The target is an Hpt domain-containing protein from Georgenia.

Target sequence: MNEGALDRSQLSGLVEQVGVQATAGMVDRFIEMVPARLSRLRLAVVTGEDLRDVSLSLGCSAQMLGAHALADAATRCRTEHGAAAERALAEVEALAGPTCHALRGARAALSGR

Starting binder sequence: MIKFLSLPKDEKLAAIVYFLEDTVAEYKREAAQDPEKIEESKELLKDIIEQVAERNGPENPEALEKLEELLKELN

Computed backbone of the complex, before any changes:
Amino acid sequence: MNEGALDRSQLSGLVEQVGVQATAGMVDRFIEMVPARLSRLRLAVVTGEDLRDVSLSLGCSAQMLGAHALADAATRCRTEHGAAAERALAEVEALAGPTCHALRGARAALSGR
Amino acid sequence: MIKFLSLPKDEKLAAIVYFLEDTVAEYKREAAQDPEKIEESKELLKDIIEQVAERNGPENPEALEKLEELLKELN
Repeated sequence: MNEGALDRSQLSGLVEQVGVQATAGMVDRFIEMVPARLSRLRLAVVTGEDLRDVSLSLGCSAQMLGAHALADAATRCRTEHGAAAERALAEVEALAGPTCHALRGARAALSGR
Repeated sequence: MIKFLSLPKDEKLAAIVYFLEDTVAEYKREAAQDPEKIEESKELLKDIIEQVAERNGPENPEALEKLEELLKELN
């Protein structure tokens, strides 16, 4: 498990605000949306269309759940250009799996085992 | 990093409402492509929104109003 993929203390803040069940549901929904969001982000980087909205959607969601590395990479997709933006996209795609793995672990801990 | 944890309670709630609004928008995009494939996702979203509204709504009428609008959008 990559310690940089997820700051678990952020999930504790969510639990305090909305409860364990809602937090777990938000995690589950985020993981479920990742494939579609990656597909949209890749298209947005290539075409330039909707890039800001797609990158903010993924980045803000990731940031709230404590996935800071994923959020930072998503941000760079819209702030970089050319090859650098393509490298940022590759980073998002590489981070998605480890991030979801860490989120599943944290989500399981919320359920009490 | 504890950026979310250090936010005032109302700002934390505002961030959560934004997440839910974004999530509903993504759900509607997916549902437009394949309505029958995402029935379970719709019920999950309704449950989350209802729980957030129940826990935080009495103290924040503005957030409650937004959450109720999201529930209407989900039918």

Every structure and binding outcome here comes from prediction; none is measured.

Step 1 — M1D+T23I, binder against the target: no predicted change from the baseline, which is the starting design. In the binder's first helix, I23 rests against target R29 and M33 just as T23 does. At the N-terminus, M1 only grazes the target and D1 finds no steady partner. Binder I16 also loses contact with target M26, and binder S41 its hydrogen bond to target R29. Neither mutation is kept.

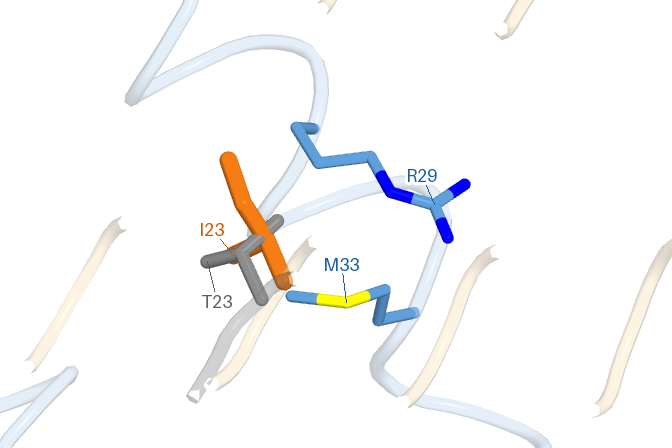
T23I beside target R29 and M33, with the old side chain in gray, the new one in orange and target residues in blue. Each close-up shows one of several predicted models, with close polar atoms joined by dashes; a bond that most other predictions lack is treated as absent in the text.

Step 2. With K12Q+A15W, the predicted interaction is undisturbed. Both positions lie in the first helix. Where A15 only brushes target M64, the much larger W15 reaches target C60, while Q12 stays as marginal to target Q17 as the lysine. The backbone of binder I2 gains a hydrogen bond to target Q63, but the added contacts bring no clear benefit, and the baseline stands.

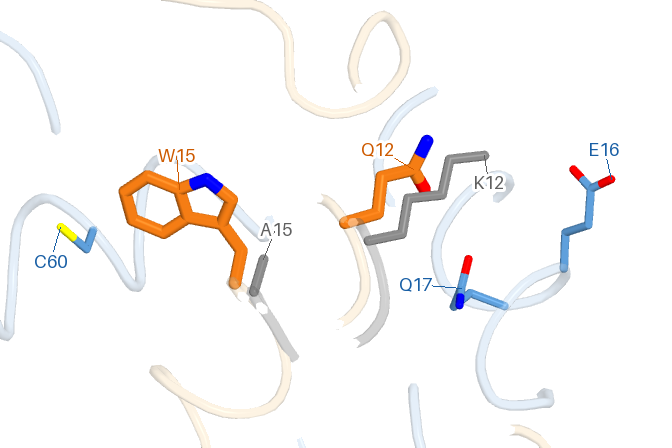
A15W and K12Q with target E16, Q17 and C60.

Step 3. The binder is altered by Q51D+R55I+N56S, and its modelled grip stays about as it was. In the second helix, D51 gives up a hydrogen bond to the backbone of target A22. I55 loses the one to the backbone of target Q17 but still leans on target V18. S56 bonds to the Q17 backbone, though no longer to its side chain. The lost bonds appear dispensable, and the baseline is unchanged.

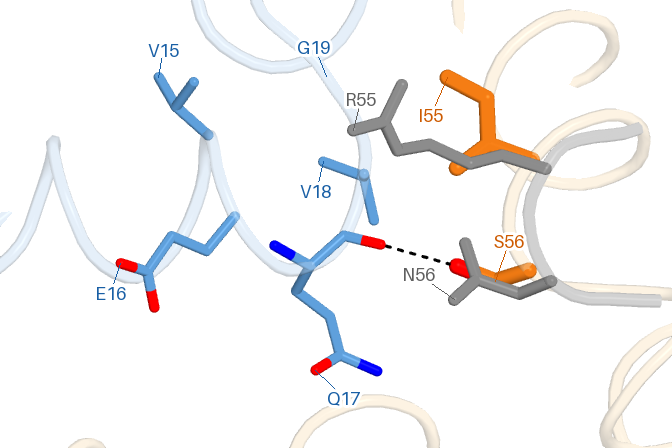
R55I and N56S along target V15 to G19.

Step 4 — M1P+L5K+R55K: predicted binding is level with the baseline. In the N-terminal loop, neither P1 nor K5 holds a steady contact, so the packing of L5 against target S9 and G13 disappears. K55 lies against target Q17 and V18 without the arginine's hydrogen bond. Leucine seems to contribute little at position 5. The mutations are dropped.

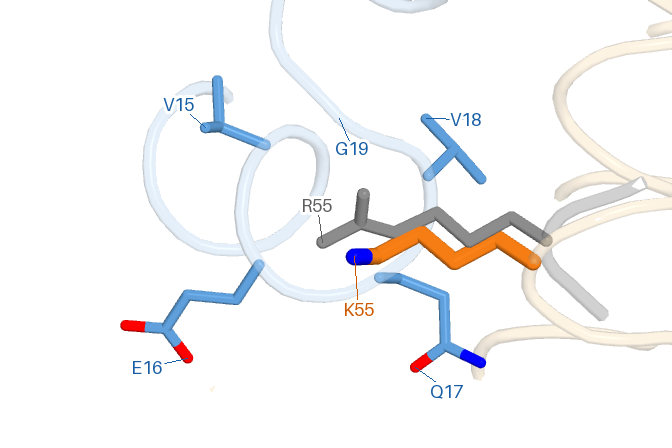
R55K with target E16, Q17, V18 and G19.

Step 5. Due to L5N+K37G, the predicted interaction is reinforced. N5 exchanges the leucine's packing for a hydrogen bond to the backbone of target S9 and contact with target Q10. An amide can pair with exposed backbone as a hydrocarbon cannot, which may anchor the loop. G37, in the loop between the first two helices, has no steady target contact, but could contribute by easing the turn. The backbone of binder T23 also gains a hydrogen bond to target R29. Both mutations enter the baseline.

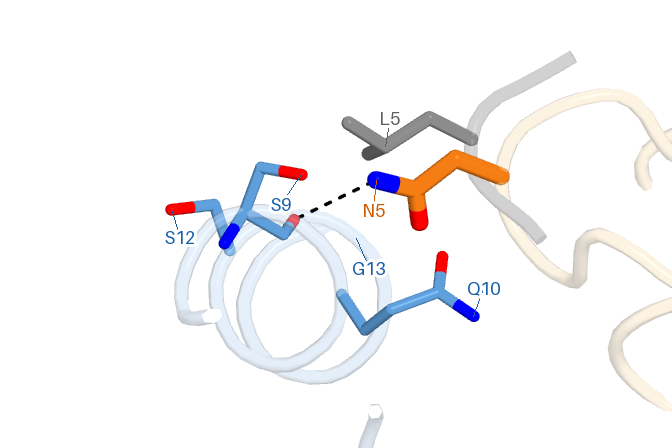
L5N with target S9, Q10, S12 and G13.

Step 6. The binder is altered by I16W+R55I+N56T, and its predicted grip loosens sharply. No reliable bound arrangement emerges, so there are no new contacts to read. In the baseline, I16 of the first helix nestles among target L14, Q17, V18 and M26. Since step 3 tolerates R55I alongside a different small residue at 56, the likeliest explanation is that tryptophan overfills this site, although I16W is not tested alone. The baseline stays.

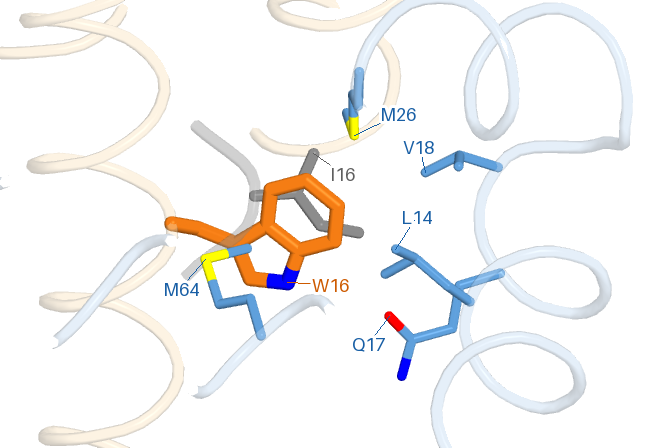
I16W with target L14, Q17, V18, M26 and M64.

Step 7 — K9H+R55L: a predicted regression from the baseline. H9, early in the first helix, forms a hydrogen bond to target Q17, which K9 hardly reaches. L55 keeps contact with target V18 but loses the arginine's bonds to the backbone of target E16 and Q17, and binder T23 loses its backbone bond to target R29. A nonpolar residue at 55 is tolerated in step 3, so the contacts do not clearly explain the decline. The pair is discarded.

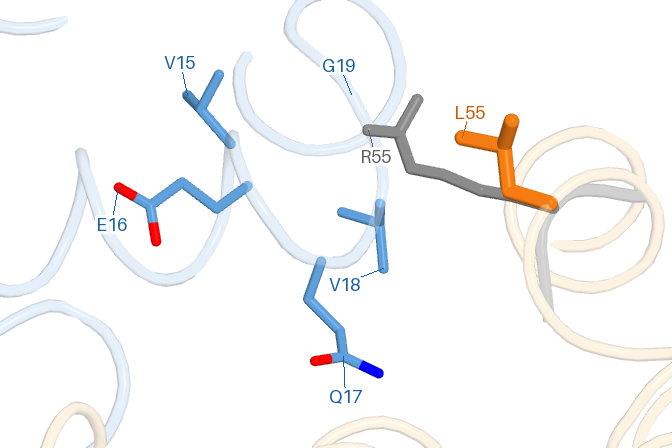
R55L along target V15 to G19.

Step 8. Due to I16Y+L44F, the modelled interaction is severely undermined. Y16 still meets target L14, Q17 and V18 but trades M26 for M64, while binder F4 loses its hold on target L14 and M64. In the second helix, F44 retains target G25 and D28 but lets go of target R29. The tyrosine may crowd F4 off their shared hydrophobic surface, which would fit step 6, though L44F may share the blame. Neither is kept.

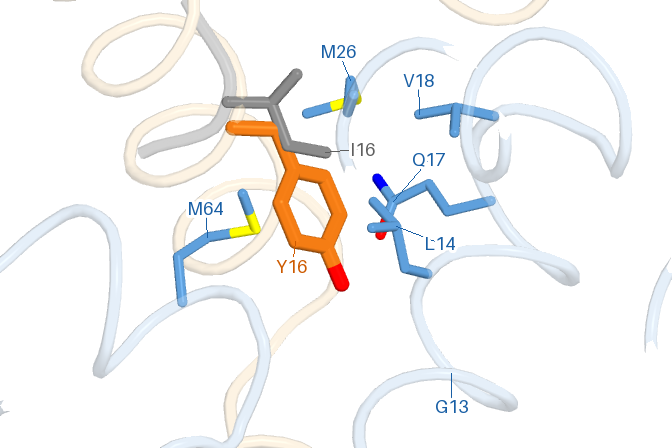
I16Y among target L14, Q17, V18, M26 and M64.

Step 9. The binder is altered by I16V+Q51D, and its expected grip is essentially maintained. The smaller V16 keeps target V18 and M26 while releasing L14 and Q17, and binder K12 now settles against that Q17. D51 again forfeits the bond to the backbone of target A22. Position 16 appears to accept a smaller branched side chain more readily than a large ring. The baseline remains that of step 5.

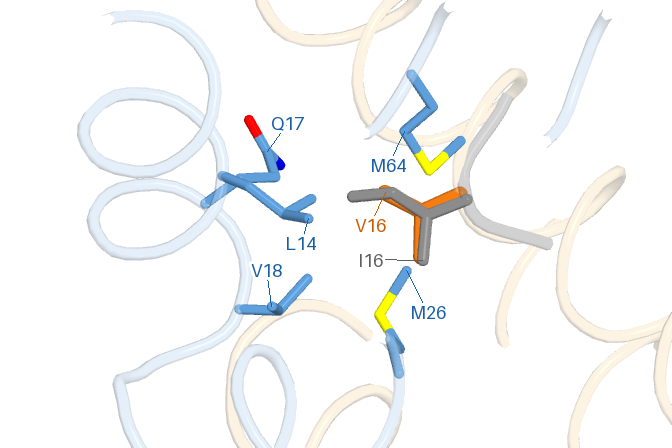
I16V with target L14, Q17, V18, M26 and M64.

Step 10 — N5T+D22L: no appreciable change in computed binding. T5 loses the hydrogen bond to the backbone of target S9. In the first helix, L22 still touches target S57 but cannot make the aspartate's hydrogen bond to it or its salt bridge with target R37. New packing of binder I16 on target M64 and of binder F19 on target L65 may offset these polar losses. Nothing is carried forward.

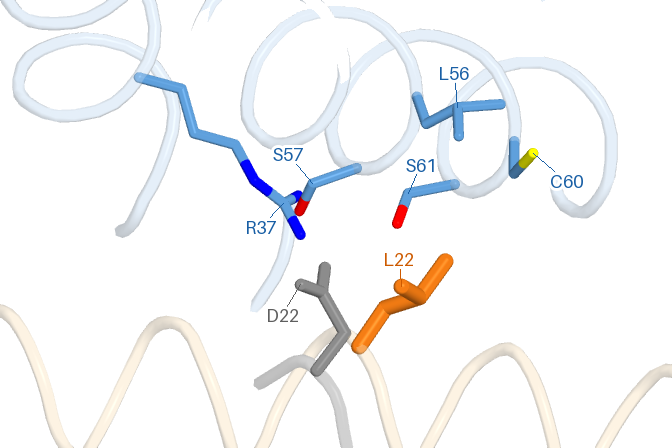
D22L with target R37, L56, S57, C60 and S61.

Step 11. Under Q51L+R55K, the predicted interaction holds steady. L51 lies against target Q21 and A22, and K55 against target Q17 and V18, both without the hydrogen bonds their predecessors make to the target backbone. As in steps 3 and 4, simple contact seems sufficient along this stretch of the second helix. The baseline is retained.

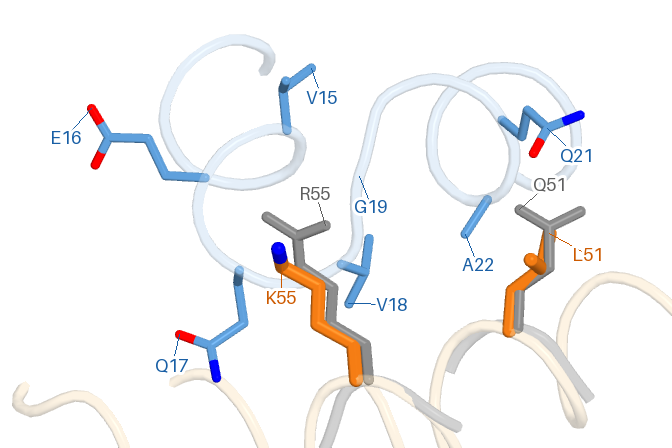
R55K and Q51L with target Q17, V18, Q21 and A22.

Step 12. The binder is altered by N5L+K9E, and its predicted grip is thereby loosened. The restored L5 touches target S9 and Q10 but cannot bond to the S9 backbone, and binder I16 slips off target M26. E9, like K9, only skims target Q17. The result fits a useful role for N5, but step 10 loses the same bond without penalty, so the charge reversal at position 9 may matter too. Both mutations are set aside.

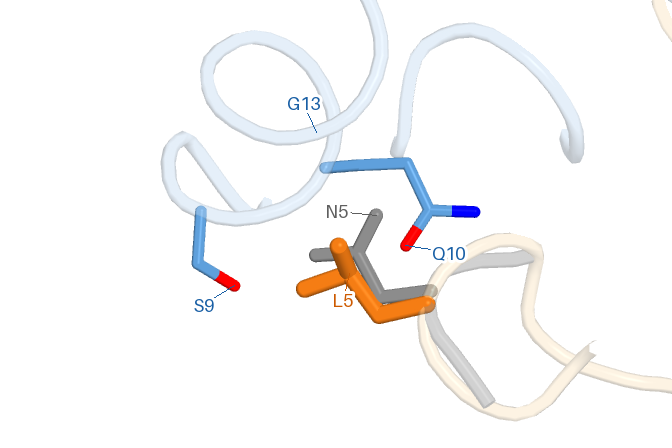
N5L beside target S9, Q10 and G13.

Step 13 — I2T+F19L+N56Y: a large predicted regression from the baseline. F19, in the first helix, spans target M26, S61 and M64; the smaller L19 no longer reaches M26, and binder I16 loses that methionine too. In the N-terminal loop, T2 lacks the backbone hydrogen bond that I2 makes to target Q63. Y56 preserves the bonds to target Q17 and adds packing. A poorly filled hydrophobic centre is a plausible cause, though the three effects cannot be separated. The baseline stands.

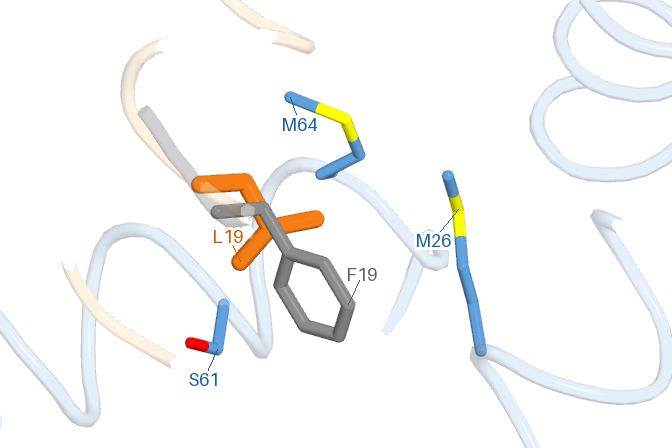
F19L with target M26, S61 and M64.

Step 14. Due to T23A+S41E, the computed interaction is strengthened. A23 keeps the threonine's contacts with target R29 and M33, and binder F19 now extends to target F30 and M33, perhaps because a smaller neighbour lets the ring settle closer. In the second helix, E41 replaces the serine's hydrogen bond to target E32 with a close approach of like charges. That looks unfavorable in itself, but neither mutation is tested alone. Both join the baseline.

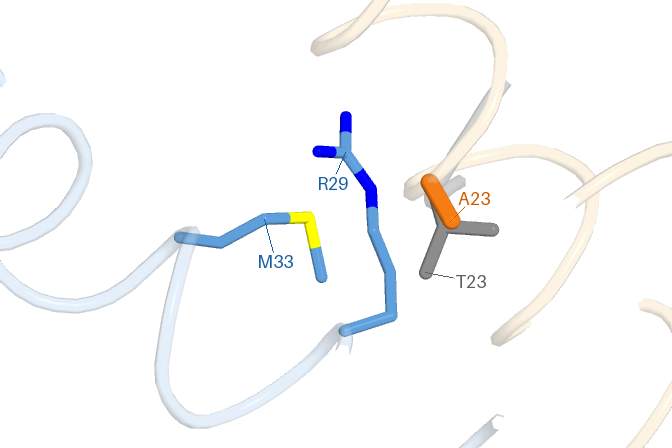
T23A beside target R29 and M33.

Step 15. The binder is altered by K12R+I16V+E36P, and its modelled grip is thereby tightened. Where K12 only grazes target Q17, R12 lies along it and forms a salt bridge with target E16. V16 holds target V18 and M26, as in step 9. P36 makes no steady target contact but may stiffen the loop between the helices. Because the earlier pair containing I16V is neutral, the new salt bridge is an attractive, unproven explanation. All three are carried forward.

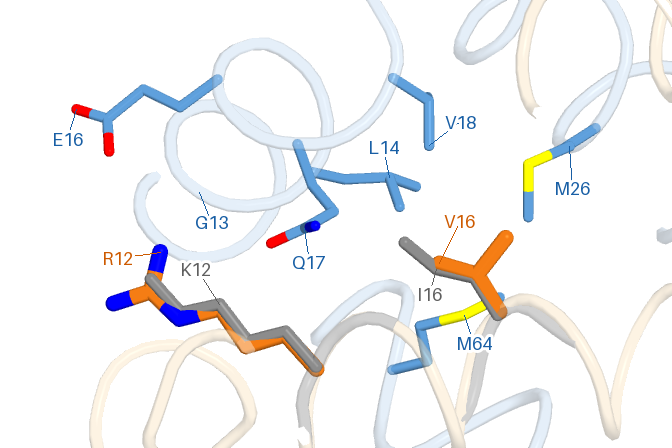
I16V and K12R with target L14, E16, Q17, V18 and M26.

Step 16 — I38A+R55I+E69D: predicted binding about matches the baseline. Positions 38 and 69, in the second and third helices, have no lasting target contact before or after. I55 stays against target V18 while losing target G19 and the bonds to the backbone of target E16 and Q17, again at no evident cost. The mutations are not adopted.

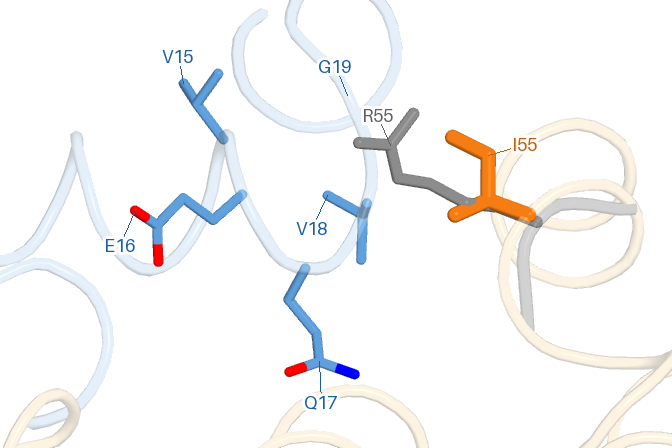
R55I with target V15, E16, Q17, V18 and G19.

The best design is the baseline from step 15, carrying L5N+K12R+I16V+T23A+E36P+K37G+S41E. It is predicted to bind far better than the starting design, with a confidently modelled interface.

Final binder sequence: MIKFNSLPKDERLAAVVYFLEDAVAEYKREAAQDPPGIEEEKELLKDIIEQVAERNGPENPEALEKLEELLKELN

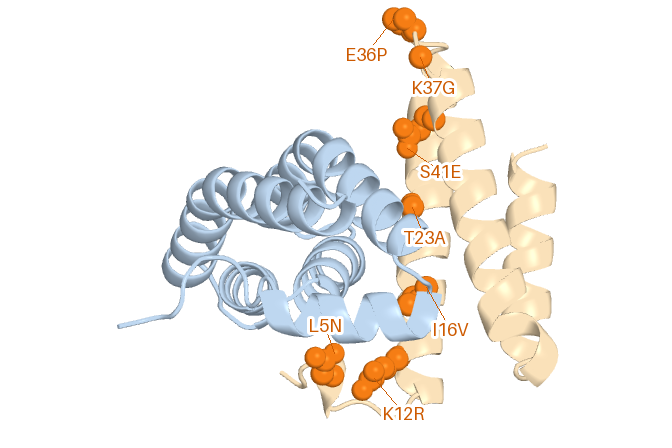
The whole final complex, with the target in pale blue, the binder in pale orange and side chains that differ from the start as orange spheres.

The predictions favor a binder that closely fits the target's hydrophobic surface of L14, V18, M26, F30, M33 and M64. On the binder, that means an aromatic F19 at the centre, a compact valine or isoleucine at 16, a small alanine at 23, and F4 and I48 on the flanks. Since mutations always come in groups, these individual preferences are inferences.

Around this core, the favored design places polar side chains beside matching partners. Binder N5 bonds to the target backbone at S9 and G13, and binder R12 pairs with target E16. Binder D22 and E26 form salt bridges with target R37 and R40 respectively, although D22 can be replaced without evident loss. In the final model, binder E30 and E41 both pair with target R29, which may compensate for their closeness to target E32. Proline and glycine at binder loop positions 36 and 37 accompany predicted gains without steady target contact, while positions 51, 55 and 56 tolerate several substitutions.

The changes to avoid are those present in the largest predicted losses, chiefly a bulky aromatic at binder position 16 and shrinking F19 to leucine. More tentatively, the predictions favor keeping binder K9, since both steps that replace it fare worse.